Side-chain choices in a minibinder against a halobacterial DUF433 domain-containing protein

Target sequence: MSQMGTAIVRELHDEPHLEGRRLTVQFIKTQVEDRRLEPRTVANRHDLDVADVYRALTYYHDHPDEMRTVENQRRKAADEYAELTTDPDTVRE

Starting binder, 90 residues: SPTLEEVKEEMGKIVAVARKMVRRGYTEKQIEKFFNFAIKDIPNLYIKKEQIKLLAKGVKLLEKGKAEIELIFRKEGNVIYLDVKVILKN

This is the structural model for those sequences.
Amino acid sequence: MSQMGTAIVRELHDEPHLEGRRLTVQFIKTQVEDRRLEPRTVANRHDLDVADVYRALTYYHDHPDEMRTVENQRRKAADEYAELTTDPDTVRE
Amino acid sequence: SPTLEEVKEEMGKIVAVARKMVRRGYTEKQIEKFFNFAIKDIPNLYIKKEQIKLLAKGVKLLEKGKAEIELIFRKEGNVIYLDVKVILKN
């Protein structure tokens, strides 16, 4: 029953990502639309079919409320963990 | 894409934060949530959901002196797979 192409799922993360990979819809959107990288460039860098890049972009724009929630949750989490990552006790390597 | 050594380094930092969370009284569920957040910054990393749960439990056991943790990285093409082993101490 698995899709022969890459589907958008919530299997490995609590946000939408490419099936079988941890590449999230948010990550791909950021690369293409915020950093203005070409879809083919993103695909080549991450060993993806360019169609998978377009699938992620389509998903992002088809689910604006979900993606806004994802963005808000990421911002909140980053703020929560920032103190832990800047404390000298957290640096081992 | 990050190299194998870069991924190992990032995972080491992530585990160090998780160990600090244990010392500060965070629950296993909170540590699992942190791992799921933190690995989003490693786009070429593949680890199964159940392995993340195991890692969170393992870090708690490690901090109690009851286990060791082994992280096993395997690169296949541009994807880096991570398997977690928690080795209980006698």

The site has two main parts. On a helical stretch of the target, Leu84 meets Val17, Lys20, Met21 and Arg24 of the binder's first helix, while Ala77, Ala78 and Tyr81 receive the phenylalanines of its second. The other part is richer in loops and charges, including target residues Glu11 to Glu15, Arg22 and Arg45 to Asp47. All structures and outcomes here are computed predictions, untested by experiment. Each candidate is built on and compared with the current lead, initially the starting binder.

The first candidate, p.Arg24Lys, is predicted to be on par with the current lead. In the binder's first helix, arginine rests against target Leu84 and forms a salt bridge with Asp87. Lysine keeps the packing but loses the bridge, which seems dispensable here. Binder Phe37 also gains contact with target Arg74.

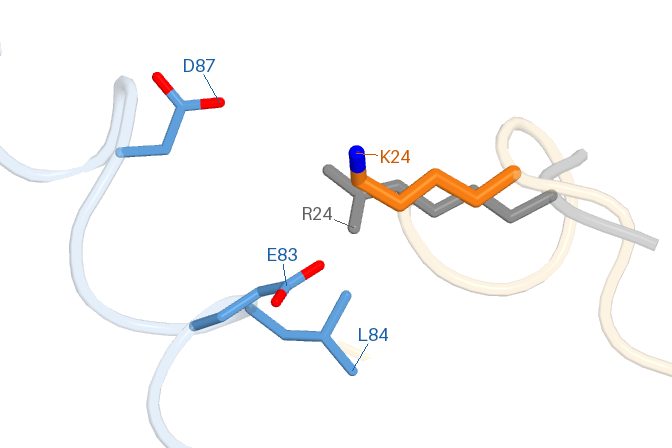
The p.Arg24Lys substitution, with the old side chain gray, the new one orange, and target Glu83, Leu84 and Asp87 blue. The close-ups each come from a single predicted structure, whose polar contacts are dashed; a bond that most other predictions lack is treated as absent in the text.

For p.Ile39Leu, the prediction is a neutral change. Isoleucine in the second helix lies against target Arg22, whereas leucine only grazes it, and binder Phe37 again picks up target Arg74. Close packing at position 39 appears to matter little.

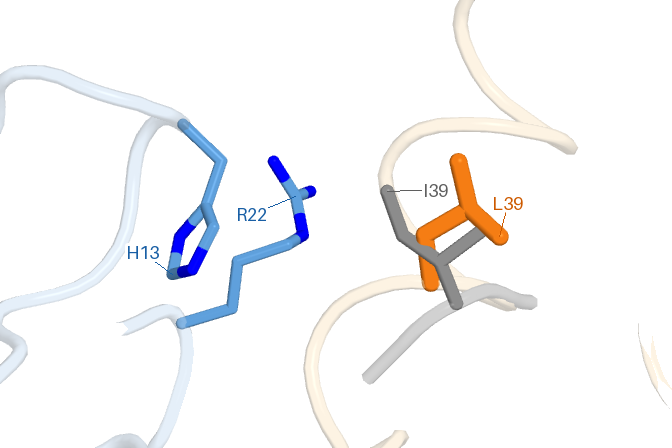
The p.Ile39Leu substitution beside target His13 and Arg22.

Pairing p.Gln30His with p.Lys48Asp has no expected effect on affinity. Either residue at position 30, in the second helix, only skims target Tyr81, and loop position 48 gives up a marginal contact with target Arg22. A new salt bridge from binder Asp41 to target Arg74 brings no evident net benefit.

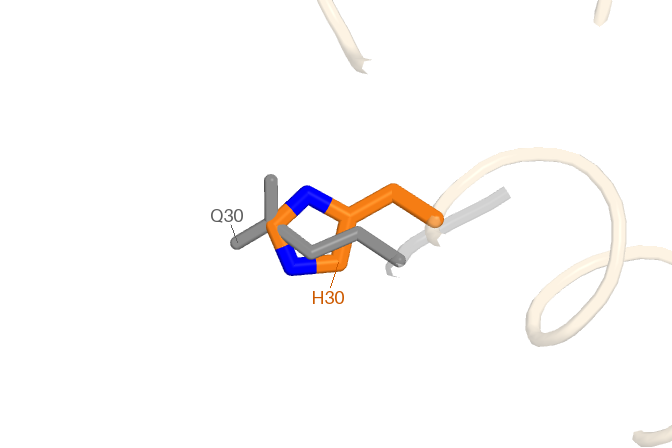
The p.Gln30His substitution, with no target residue near enough to draw.

The p.Lys57Glu candidate is expected to bind about as strongly as the current lead. Neither side chain at this third-helix position keeps contact with the target, which probably explains why reversing the charge is tolerated. Elsewhere, binder Val17 reaches target Thr85.

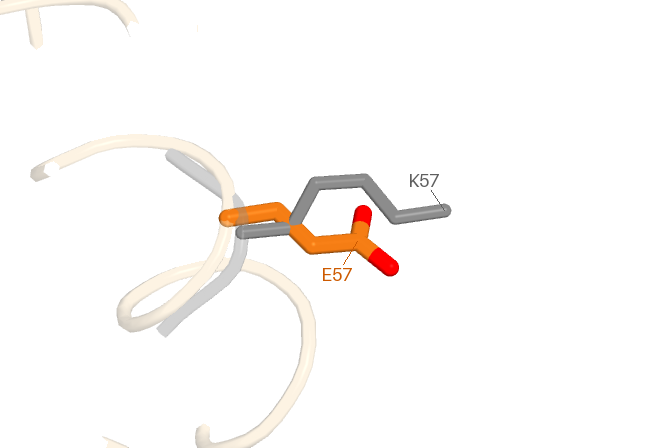
The p.Lys57Glu substitution, with no target residue in drawing range.

With p.Phe37Ile and p.Asn78His in place, the binder is predicted to hold the target more loosely. Phe37 in the second helix covers target Ala77, Ala78 and Tyr81, and loop residue Asn78 touches target Asp47. The candidate cannot be placed reliably on the target. Losing the aromatic ring is a plausible cause, but either substitution could be responsible.

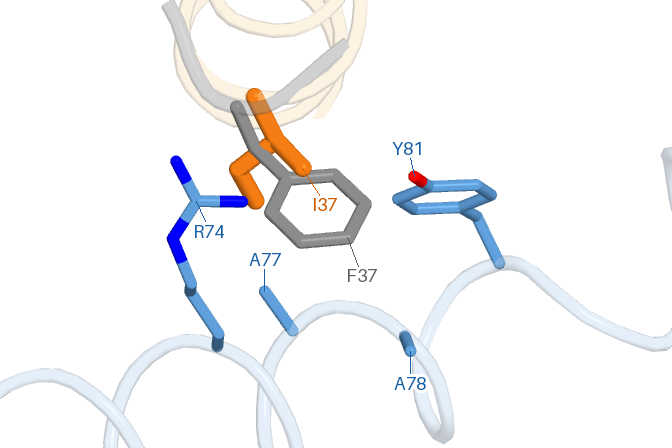
The p.Phe37Ile substitution among target Arg74, Ala77, Ala78 and Tyr81.

The p.Lys49Gly candidate is computed to be roughly level with the current lead, still the starting binder. Lysine in the third helix hydrogen-bonds to the backbone of target Glu11, while glycine makes no lasting contact. Such a bond may be worth little when water can replace it.

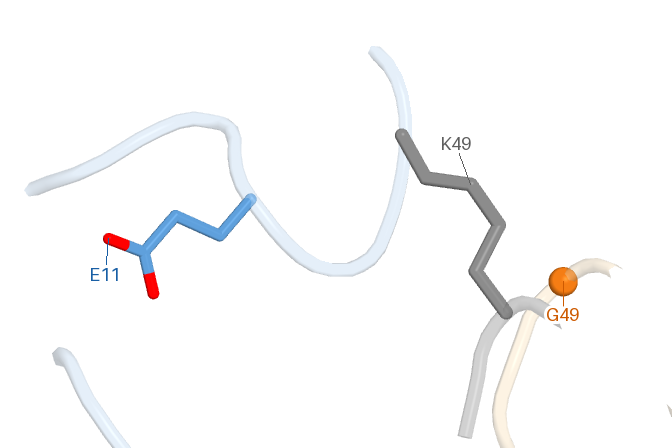
The p.Lys49Gly substitution beside target Glu11.

For p.Ile39Leu with p.Asn78Ser, the prediction is an improvement, and both pass into the current lead. Leu39 again only brushes target Arg22. At loop position 78, serine keeps asparagine's packing against target Asp47 and adds a hydrogen bond to it, while binder Val17 gains target Thr85. Since p.Ile39Leu alone is neutral, the gain probably comes from serine, whose small hydroxyl side chain suits an aspartate partner.

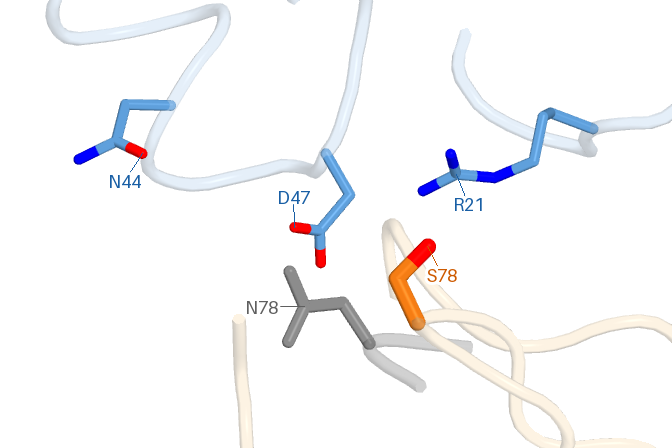
The p.Asn78Ser substitution near target Arg21, Asn44 and Asp47.

The predicted effect of p.Asn36Lys on affinity is detrimental. This second-helix asparagine lightly touches target Leu12, His13 and Arg22. Lysine holds none of these contacts, and packing is also lost between binder Ser78 and target Asp47, and between binder Val79 and target Arg21. A long, positive side chain may fit poorly near target Arg22 and shift the binder.

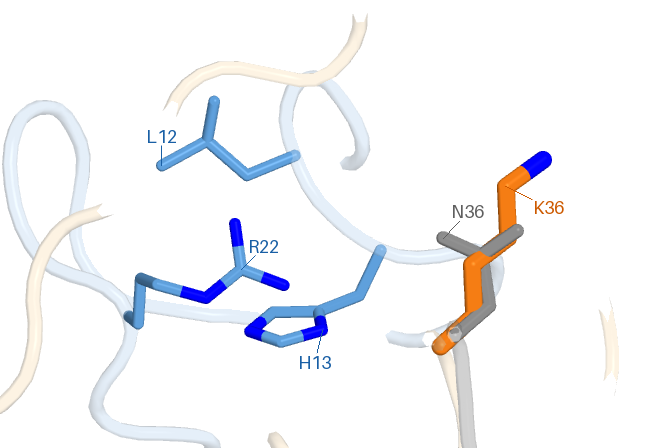
The p.Asn36Lys substitution near target Leu12, His13 and Arg22.

The p.Ser1Lys candidate is expected to bind less strongly. The binder's terminal serine hydrogen-bonds to the backbone of target Arg45, a residue lysine hardly reaches. Binder Val17 also leaves target Leu84 and Thr85, although binder Phe34 gains a backbone hydrogen bond to target Tyr81. Repulsion between lysine and the arginine may be disturbing the fit.

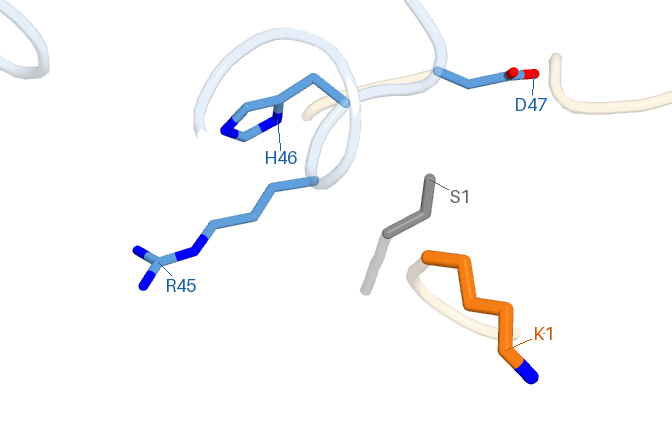
The p.Ser1Lys substitution near target Arg45, His46 and Asp47.

Once p.Lys33Leu is introduced, modelled binding becomes far looser. Lys33 in the second helix makes only glancing contact with target Tyr81, yet the leucine candidate has no dependable bound arrangement. The contacts do not explain so large a loss.

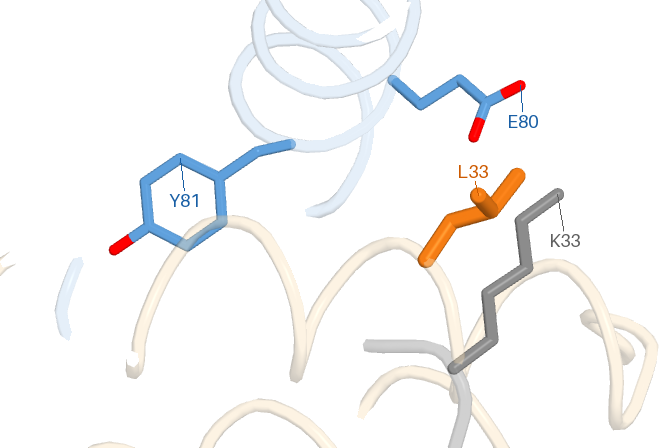
The p.Lys33Leu substitution beside target Glu80 and Tyr81.

Combining p.Ile47Ser and p.Ile52Lys is predicted to give a looser binder than the current lead. Loop residue Ile47 rests on target Arg22, and Ile52 in the third helix just reaches it. With both replaced, the binder's placement is uncertain. Arginine's hydrocarbon stem may prefer nonpolar neighbours, and its charge may repel lysine, but the two effects cannot be separated.

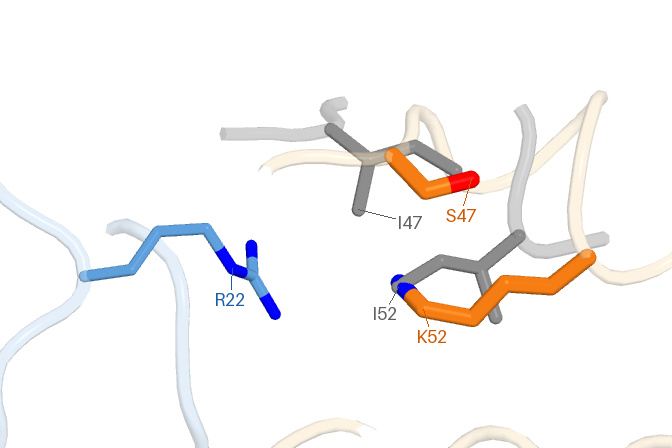
The p.Ile47Ser and p.Ile52Lys substitutions around target Arg22.

For p.Arg24Met with p.Phe34Leu, the prediction is a large setback. In the current lead, Arg24 leans on target Leu84 and Phe34 on target Tyr81, whereas the candidate yields no trustworthy complex. Altering both helices together may undermine their hold on the target's helical stretch, though neither substitution can be singled out.

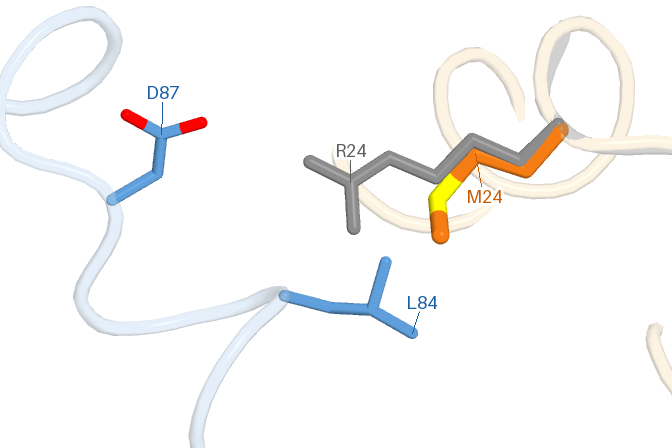
The p.Arg24Met substitution, laid onto the current lead's pose, with target Leu84 and Asp87.

The computed effect of p.Phe37Tyr with p.Tyr46His on affinity is severely detrimental. Binder Phe37 sits against target Arg74, Ala77, Ala78 and Tyr81, and loop residue Tyr46 against target Leu12. The candidate's own contacts are uncertain. An added hydroxyl might crowd the alanines, or the smaller, more polar histidine might cover the leucine poorly.

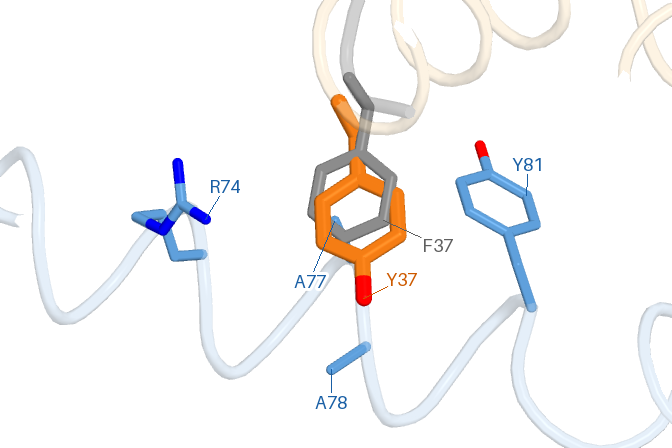
The p.Phe37Tyr substitution among target Arg74, Ala77, Ala78 and Tyr81.

The p.Phe37Val candidate is expected to bind far less strongly. No reliable complex emerges, and here position 37 alone is responsible. Alanines leave room for a broad ring to lie against the target helix, and short, branched valine probably cannot span the surface from target Arg74 to Tyr81. The isoleucine and tyrosine candidates are also consistent with a preference for a large, wholly nonpolar ring.

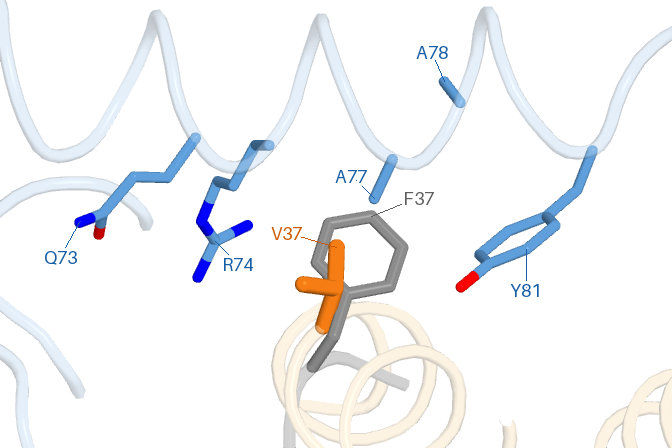
The p.Phe37Val substitution among target Gln73, Arg74, Ala77, Ala78 and Tyr81.

With p.Lys40Leu in place, the binder is predicted to hold the target more tightly, and this becomes the current lead. Lysine in the second helix contacts target His13, Glu15 and Arg74 and forms salt bridges with Asp14 and Glu15. Leucine keeps only the packing against His13. The bridges may not repay the cost of stripping water from lysine and holding it near target Arg74, so fewer contacts can make a better design.

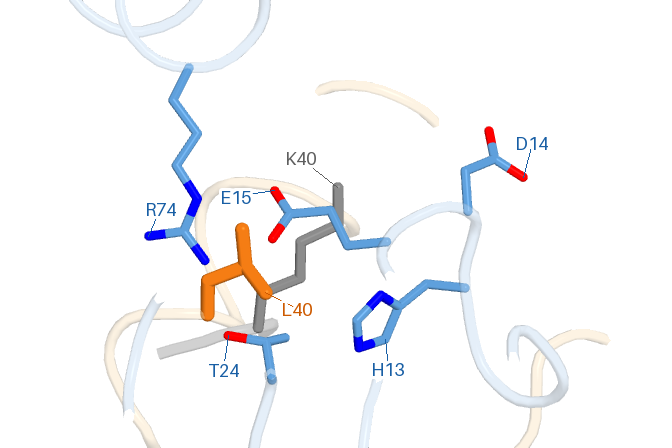
The p.Lys40Leu substitution among target His13, Asp14, Glu15, Thr24 and Arg74.

The p.Asn44Glu candidate is computed to bind far more tightly than the current lead, and replaces it. The binder's loop asparagine has no stable target contact, and glutamate only grazes target His46. Elsewhere, binder Arg24 and Lys49 gain salt bridges to target Asp87 and Asp14 respectively, and binder Ser78 settles against target His46, while binder Ser1 loses its bond to target Arg45. Direct contact explains little, but longer-range attraction to that arginine may contribute.

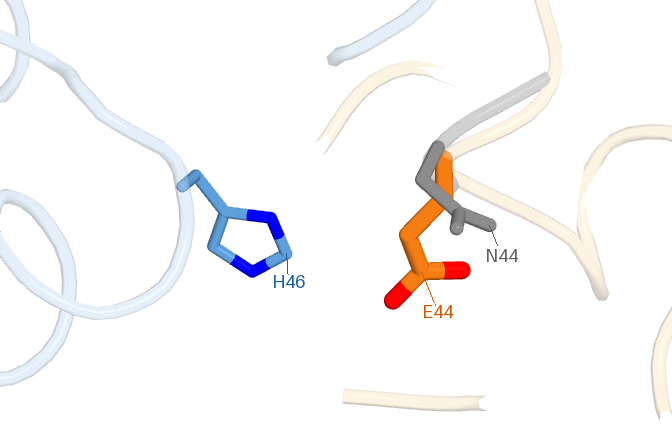
The p.Asn44Glu substitution beside target His46.

For p.Arg24Lys on this new background, the prediction is a neutral change, and arginine stays. Lysine again keeps target Leu84 and loses the bridge to Asp87, and binder Lys20 drops its hydrogen bond to the backbone of target Leu84. Either long, positive side chain seems adequate.

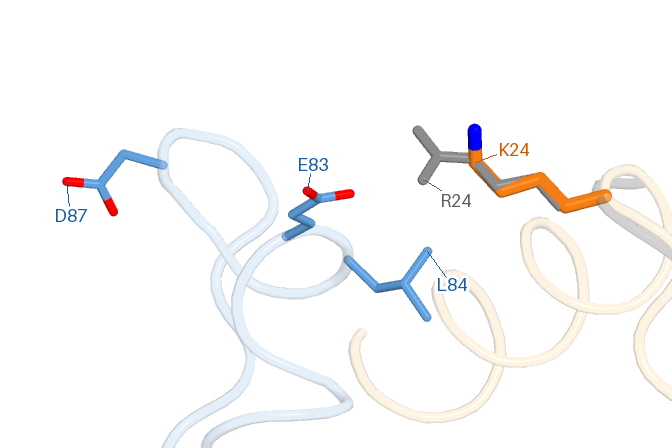
The p.Arg24Lys substitution near target Glu83, Leu84 and Asp87.

The expected effect of p.Glu44Lys on affinity is strongly detrimental. Lysine brushes target Arg45 in place of His46. Binder Asn36 loses a backbone hydrogen bond to target His13, and binder Ser78 shifts its packing from target His46 to Asp47. New backbone bonds from binder Phe34 and Ile47 to target Tyr81 and Arg22 do not compensate. Glutamate outranks both asparagine and lysine, which suggests that negative charge is what counts near target Arg45.

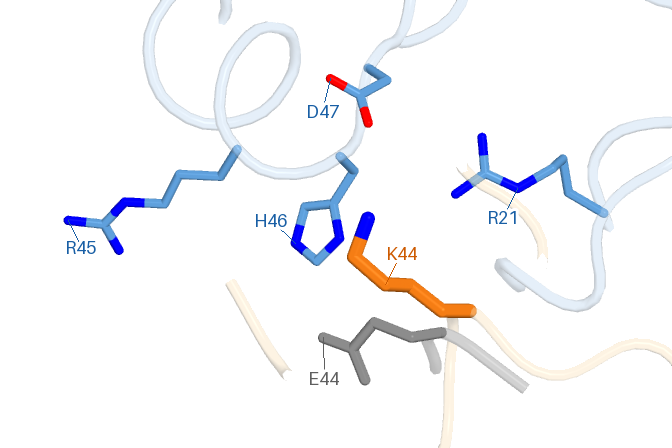
The p.Glu44Lys substitution near target Arg21, Arg45, His46 and Asp47.

The best design overall carries p.Ile39Leu, p.Lys40Leu, p.Asn44Glu and p.Asn78Ser. It is predicted to bind far better than the starting binder, with a confidently modelled interface.

Final sequence: SPTLEEVKEEMGKIVAVARKMVRRGYTEKQIEKFFNFALLDIPELYIKKEQIKLLAKGVKLLEKGKAEIELIFRKEGSVIYLDVKVILKN

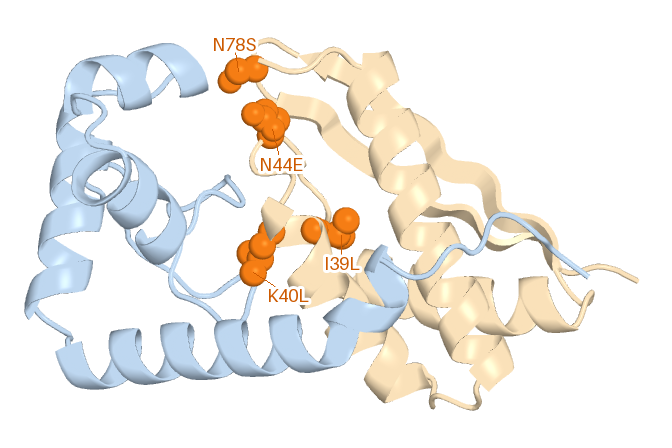
The whole final complex, with the target pale blue, the binder pale orange and the side chains that differ from the start as orange spheres.

Against this target, the predictions favor nonpolar cover for the helical stretch. The clearest requirement is phenylalanine at binder position 37, lying across target Arg74, Ala77, Ala78 and Tyr81. Beside it, binder Phe34 meets target Tyr81, and binder Val17, Lys20, Met21 and either arginine or lysine at 24 surround target Leu84. Binder Tyr46 and Ile47 cover target Leu12 and Arg22 and seem worth keeping, although, like Phe34, they are changed only in pairs.

Along the target's loops, the predictions favor leucine at binder position 40 against target His13, a small hydrogen-bonding serine at 78 against target Asp47, and especially glutamate at 44 near target Arg45 and His46. They argue against lysine at binder positions 1, 36, 40 and 44, against shrinking Phe37, and against leucine in place of Lys33. Contacts alone are an incomplete guide, since some salt bridges can go at no predicted cost while residues that scarcely reach the target can matter greatly.